# Fitting a helical minibinder to a Thoeris anti-defense 2-like protein

A surface that mixes exposed hydrophobic side chains, charges of both signs and accessible backbone poses a difficult problem. A binder has to cover the oily patches while replacing the hydrogen bonds that neighbouring polar groups would otherwise make with water. Here that surface belonged to a bacterial Thoeris anti-defense 2-like domain-containing protein, and the binder had 68 residues and three helices.

Target sequence: MKEYIGVKLIKAEPMNLIDAEEKLQKKIKPGNEPGYLVVYQDGYMSWSPKEQFKEAYRETDGMTFGFAIEAAKQGFKIARAGWNGKGMFVVLMDALKLPAHSSQEPGAKVNDRTAKYIGEDTPLESQPYFAMWTAQGKWQPGWLASQADMLAEDWRIVS

Starting binder: SDEALDEDEQQDMLVAVQLLQDFYARNPGDPEFRRLMDQLAAAQDRGEFRRALELAEQAMELRERLMQ

Backbone model:
Amino acid sequence: MKEYIGVKLIKAEPMNLIDAEEKLQKKIKPGNEPGYLVVYQDGYMSWSPKEQFKEAYRETDGMTFGFAIEAAKQGFKIARAGWNGKGMFVVLMDALKLPAHSSQEPGAKVNDRTAKYIGEDTPLESQPYFAMWTAQGKWQPGWLASQADMLAEDWRIVS
Amino acid sequence: SDEALDEDEQQDMLVAVQLLQDFYARNPGDPEFRRLMDQLAAAQDRGEFRRALELAEQAMELRERLMQ
């Protein structure tokens, strides 16, 4: 049997088993116990026992690095609470594609410094990358997560 | 603001980071290079994007020396 590890964005509220069975209109198991009603992004609803829920999920304003990276892959903006007062956030960007330095088309193209590495006739096709935005609405490609960022548990999704 | 990079500097920063990360993956033990990369990441955490670009340029110069 293969092993899996999961990361999902969900909504949930505390709800004991009996109340969840009434809301879902189905029998789940005998007895009563504390848990959570779980609502997935597609609207599907289930119920989870309390300890299993707490092992699987954290609130989105106190995430670990791994949860934050998975949220960024889903298109969310992520930030550290510790980036006080700067309005900074990180986004996963699609690969940058630019015409070769030799291109005659107007607009942005491979600059002369990059052309030294890839040649004048070679277009740039980067890998996907993380970029950081500032409060001023400017951005810098090439965000590098520090050891402190990777170990932090104060990651959050921002609007 | 003073921290904004123009389009040319943005391209330079992206290319530098990709080359530096590839170099670091192949040479993880060089302490001077590690220190520069740590300083770069810390500057980004403080929103000091021009300082981060300067550190990336220093790391690129060190990379070139180490590749010789």

All structures and binding effects described here are computational estimates that only experiments could confirm. Each candidate was made from, and compared with, the best design so far, called the incumbent.

## Helix 3 and the end of helix 2

The first candidate changed Glu64 to Gln in the binder's helix 3, and predicted affinity stayed about the same. Either side chain only grazed the target's Tyr117, so the charge probably mattered little there. The starting design remained the incumbent.

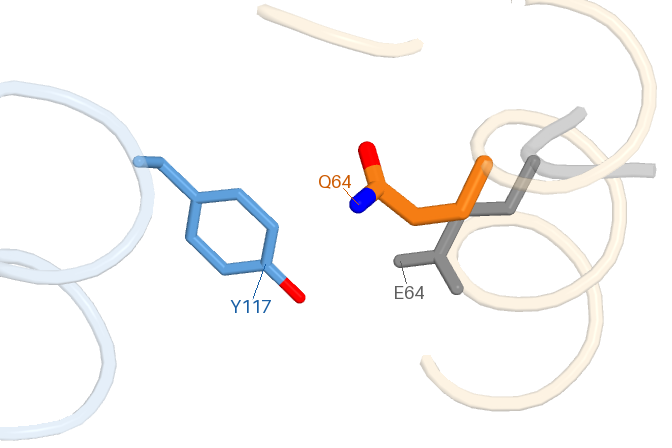
Glu64 to Gln beside target Tyr117, with the old side chain in gray, the new one in orange and the target in blue. These views use one predicted model apiece and draw its polar contacts as dashes; only those that persist from model to model count as bonds in the text.

Arg46 to His, in helix 2, was predicted to be tolerated but was not adopted. Both residues hydrogen-bonded to target Lys86 through their backbone, a contact that can survive a change of side chain.

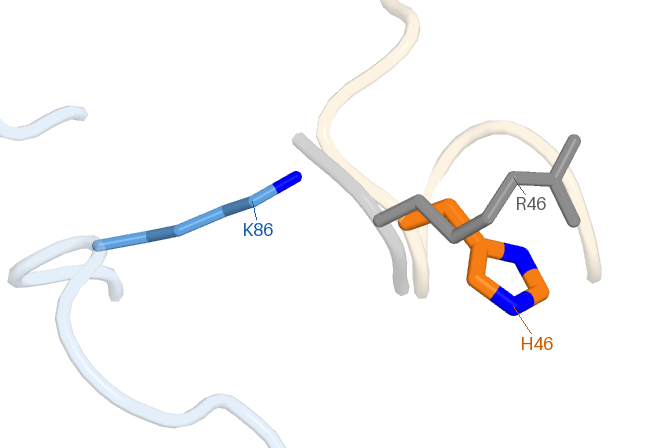
Arg46 to His near target Lys86.

Next door, Asp45 to Gln left predicted affinity essentially unchanged, and the incumbent stood. Aspartate had hydrogen-bonded to target Ser146 but lay close to another negative charge, target Asp149. Neutral glutamine bonded to Asp149 and rested against target Trp83. Losing the Ser146 bond, along with binder Ala41's packing on that serine, may have offset these gains.

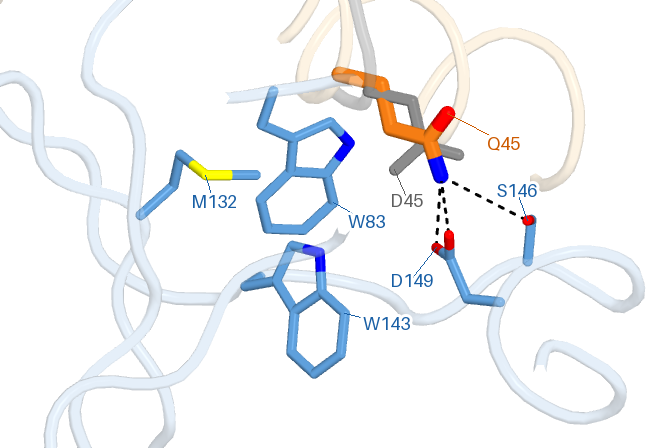
Asp45 to Gln among target Trp83, Trp143, Ser146 and Asp149.

## Helix 1 and the central surface

With Gln11 to Ser, in helix 1, the candidate was predicted to bind worse and was dropped. Glutamine had hydrogen-bonded to the target's Thr114 and the backbone of Lys109 and Asn111, while packing against Val110 and Asn111. Serine made only glancing contacts and was probably too short to fill the space.

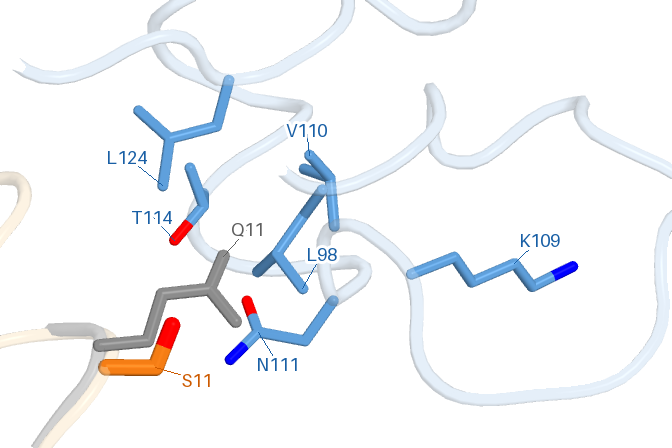
Gln11 to Ser facing target Lys109, Val110, Asn111 and Thr114.

Ala4 to Gln in the N-terminal loop, paired with Gln44 to Leu in helix 2, was predicted to bind about as well as the incumbent. Position 4 lay against target Lys138 either way. Leucine gave up hydrogen bonds to target Gln140 and the backbone of Gly142 and Leu144, but kept contact with Trp143 and added packing on Leu144. Hydrophobic burial may have compensated for the missing bonds. Neither mutation was kept.

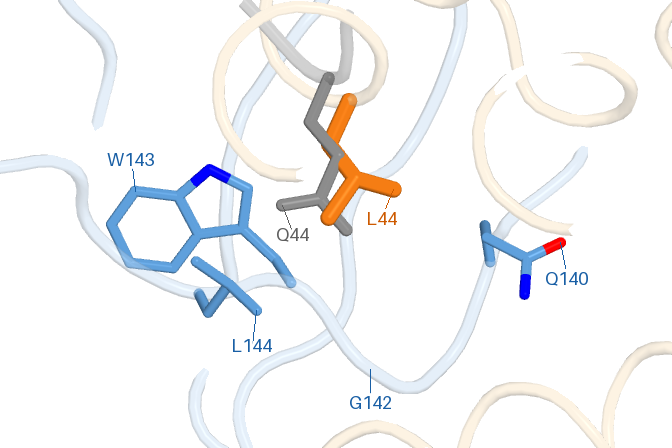
Gln44 to Leu beside target Gln140, Gly142, Trp143 and Leu144.

Combining Asp8 to Gln in helix 1 with Phe49 to Ile in helix 3 decreased predicted affinity, so both were discarded. Gln8 retained a hydrogen bond to target Asn111 but lost the salt bridge to Arg113. Ile49 still touched target Thr134 and Gln140, but lacked phenylalanine's packing on Met132 and its backbone hydrogen bond to Gln140. This candidate alone could not apportion the loss.

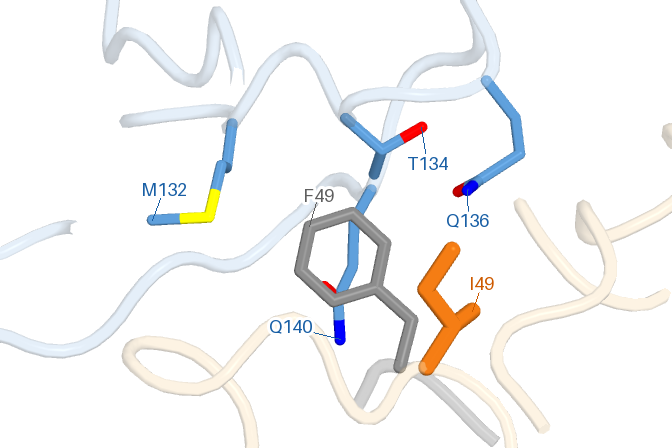
Phe49 to Ile near target Met132, Thr134 and Gln140.

Asp8 to Gln together with Gln11 to Glu was predicted to be tolerated, without displacing the incumbent. The salt bridge to target Arg113 disappeared again, while Glu11 hydrogen-bonded to target Asn111 and Thr114 and added packing on Leu98. Either the bridge was dispensable or glutamate made up for it.

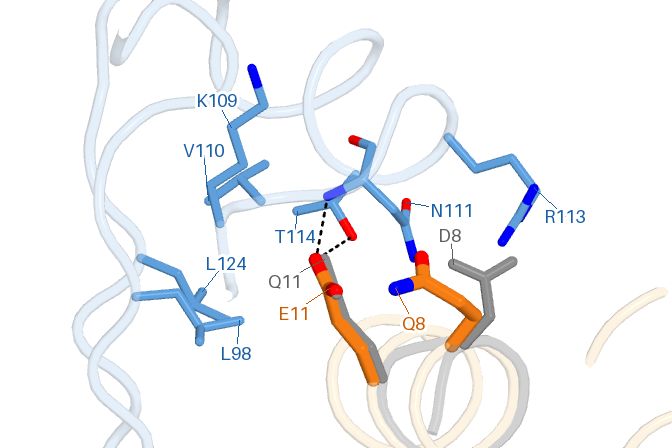
Gln11 to Glu and Asp8 to Gln with target Leu98, Asn111, Arg113 and Thr114.

Further along helix 1, Val15 to Leu made no appreciable difference to predicted affinity. Leucine kept the contact with target Thr114 and also reached Tyr117, but the extra contact brought no evident benefit. Valine stayed.

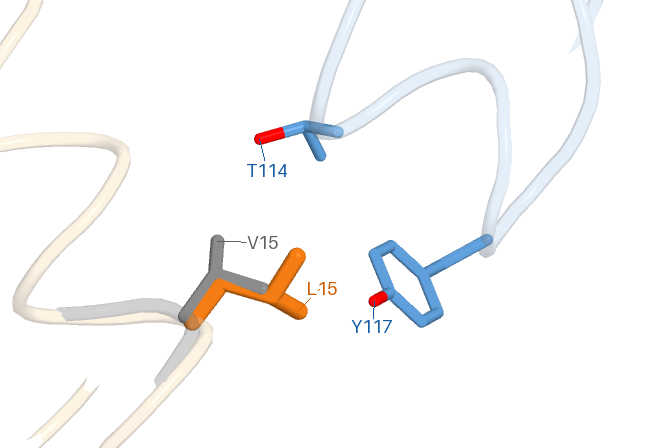
Val15 to Leu beside target Thr114 and Tyr117.

## Around the turn between helices 2 and 3

Asp45 to Asn was predicted to bind better and became the incumbent. The amide traded the bond to target Ser146 for hydrogen bonds to Asp149 and Trp143, and leaned against Trp83. Relief of charge repulsion is unlikely to be the whole explanation, since glutamine had also removed the charge. The shorter asparagine probably placed its amide better, engaging Trp143 as well as Asp149.

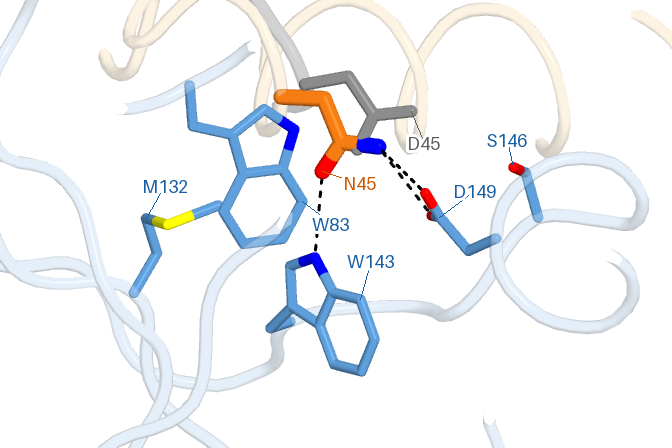
Asp45 to Asn among target Trp83, Trp143, Ser146 and Asp149.

On this new background, Phe49 to Leu was predicted to be damaging and was rejected. The ring had spanned target Met132, Thr134, Trp139 and Gln140, whereas leucine reached only Lys138 and Gln140 and lost the backbone hydrogen bond. Together with the isoleucine candidate, this suggests that a broad aromatic face fits the patch better than a branched aliphatic chain.

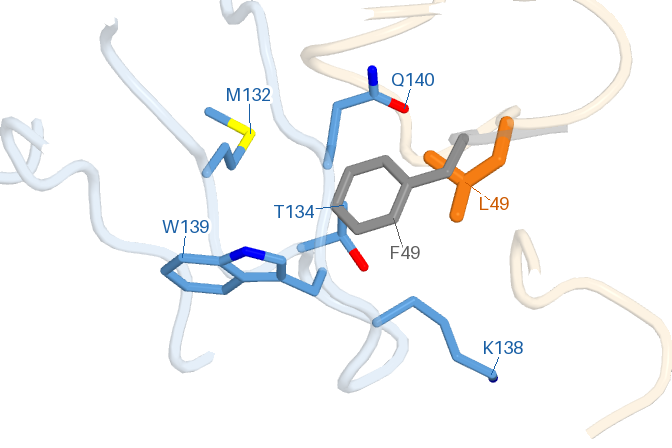
Phe49 to Leu with target Met132, Thr134, Lys138, Trp139 and Gln140.

## Helix 1 and the edges of the interface

Predicted affinity increased with Gln10 to Gly in helix 1 and Asp38 to Glu in helix 2, and both were carried forward. Glycine gave up packing on target Trp139 and only brushed Pro141. Glu38 just reached target Gln147, where aspartate had made no lasting contact. Elsewhere, binder Leu5 gained a backbone hydrogen bond to target Gln140, while binder Met13, Leu14 and Gln44 lost contacts. These changes do not clearly explain the gain, and neither mutation can be credited alone.

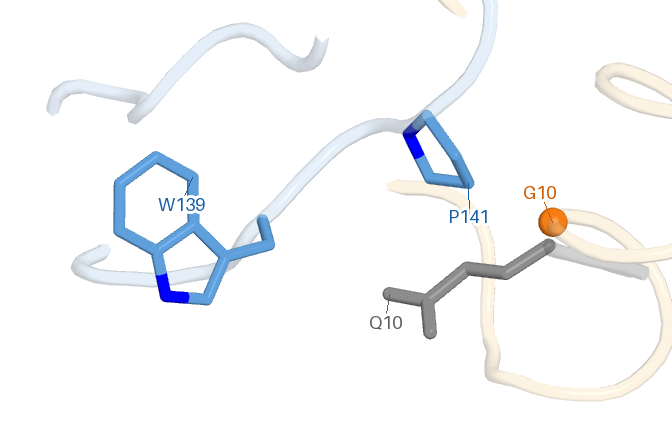
Gln10 to Gly beside target Trp139 and Pro141.

For Leu19 to Ile in helix 1 with Ala41 to Gly in helix 2, predicted affinity was lower, and the incumbent held. Position 19 met target Tyr117 either way, but glycine lost alanine's packing on target Ser146 and scarcely reached Leu144. The missing methyl group and glycine's low helix propensity are plausible causes, although the mutations were not separated.

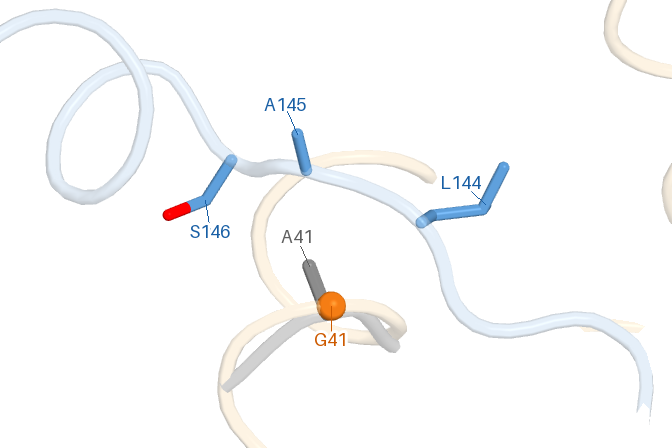
Ala41 to Gly near target Leu144, Ala145 and Ser146.

In the N-terminal loop, Leu5 to Phe was predicted to bind worse and was set aside. The ring kept contact with target Gln140 and added Pro141, but the backbone hydrogen bond to Gln140 vanished, as did binder Asp8's backbone bond to target Asn111. Other contacts were both gained and lost, so the extra bulk may have shifted how the binder sat.

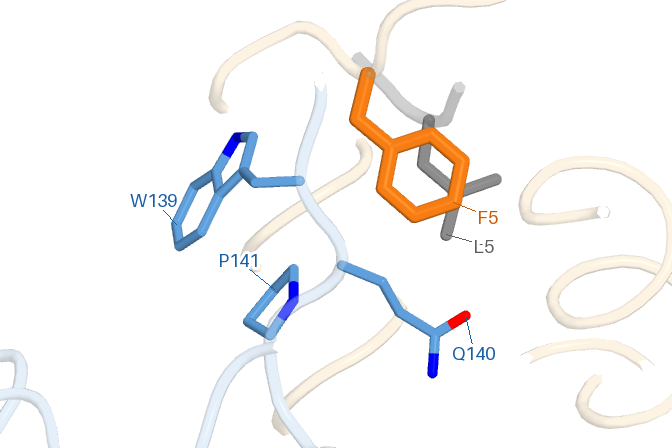
Leu5 to Phe beside target Trp139, Gln140 and Pro141.

Gln11 to Ile was predicted to be tolerated, though glutamine was retained. Isoleucine exchanged glutamine's hydrogen bonds for hydrophobic contact with target Leu96 and Leu98. Binder Asp8 lost its bonds to target Asn111 and Arg113, while binder Asp12 gained one to target Thr114. Taken with serine and glutamate, this suggests that filling position 11 mattered more than its polarity.

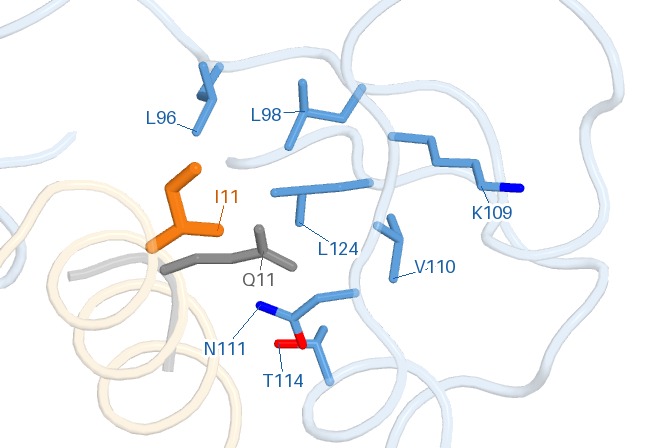
Gln11 to Ile among target Leu96, Leu98, Asn111 and Thr114.

Gln18 to Met, in helix 1, was predicted to be advantageous and gave a new incumbent. Glutamine had touched target Gln127 and hydrogen-bonded to the backbone of Gln127 and Pro128. Methionine instead settled against target Ser126. Binder Leu14 and Phe49 gained packing on target Pro141 and Met88 respectively, while binder Ala41 lost target Leu144. A flexible nonpolar chain costs less to remove from water than an amide, which may have outweighed the lost bonds.

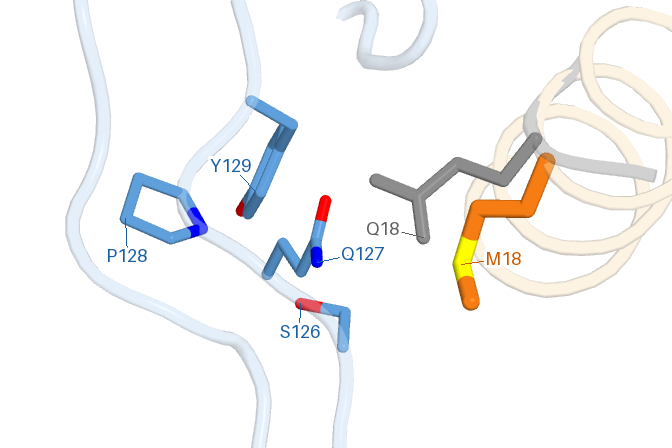
Gln18 to Met alongside target Ser126, Gln127, Pro128 and Tyr129.

Glu48 to Gln in the loop before helix 3, with Arg50 to Lys in that helix, left predicted affinity about level. Neither position engaged the target consistently, before or after, and the mutations were not kept.

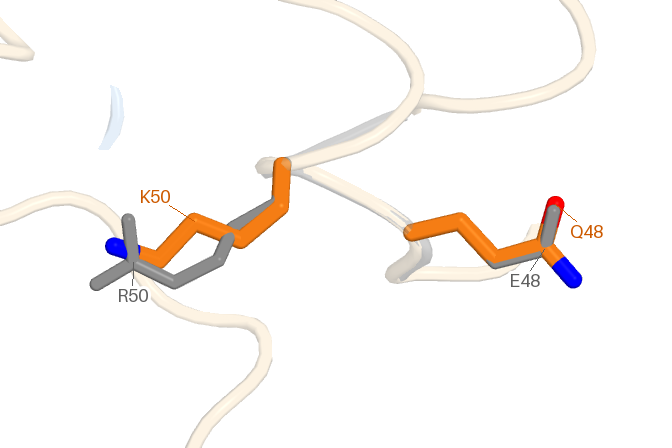
Glu48 to Gln and Arg50 to Lys, with no target residue near enough to show.

## The whole interface

The best design carried Gln10 to Gly, Gln18 to Met, Asp38 to Glu and Asp45 to Asn. It was predicted to bind far better than the starting design, and its interface was modelled with confidence.

Final binder: SDEALDEDEGQDMLVAVMLLQDFYARNPGDPEFRRLMEQLAAAQNRGEFRRALELAEQAMELRERLMQ

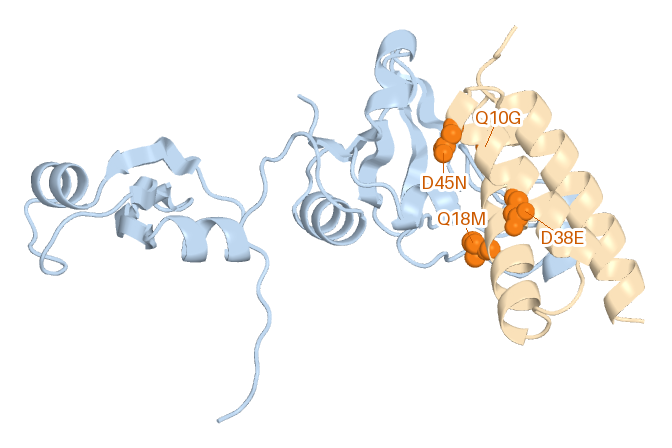
The final complex, with the target in pale blue, the binder in pale orange and the mutated side chains as orange spheres.

The predictions favor a short neutral amide at binder position 45, facing target Trp83, Trp143 and Asp149, and an aromatic ring at 49, across target Met132, Thr134 and Gln140. They favor methionine over glutamine at 18 and a space-filling side chain at 11, whether polar or hydrophobic. Gly10 and Glu38 are supported only as a pair.

Around these positions, the modelled binder covered target Leu96, Tyr129 and Pro141 with its Leu14, and target Leu144 with its Val17 and Leu40. Its Asp8 and Asp12 paired with target Arg113, and its Gln44 bonded to the target backbone, although none of these was shown to be essential.

The predictions argue against a negative charge at 45, a very short side chain at 11, an aliphatic residue at 49, phenylalanine at 5 and, less certainly, glycine at 41. The changes tried at 15, 46, 48, 50 and 64 offered no computed advantage.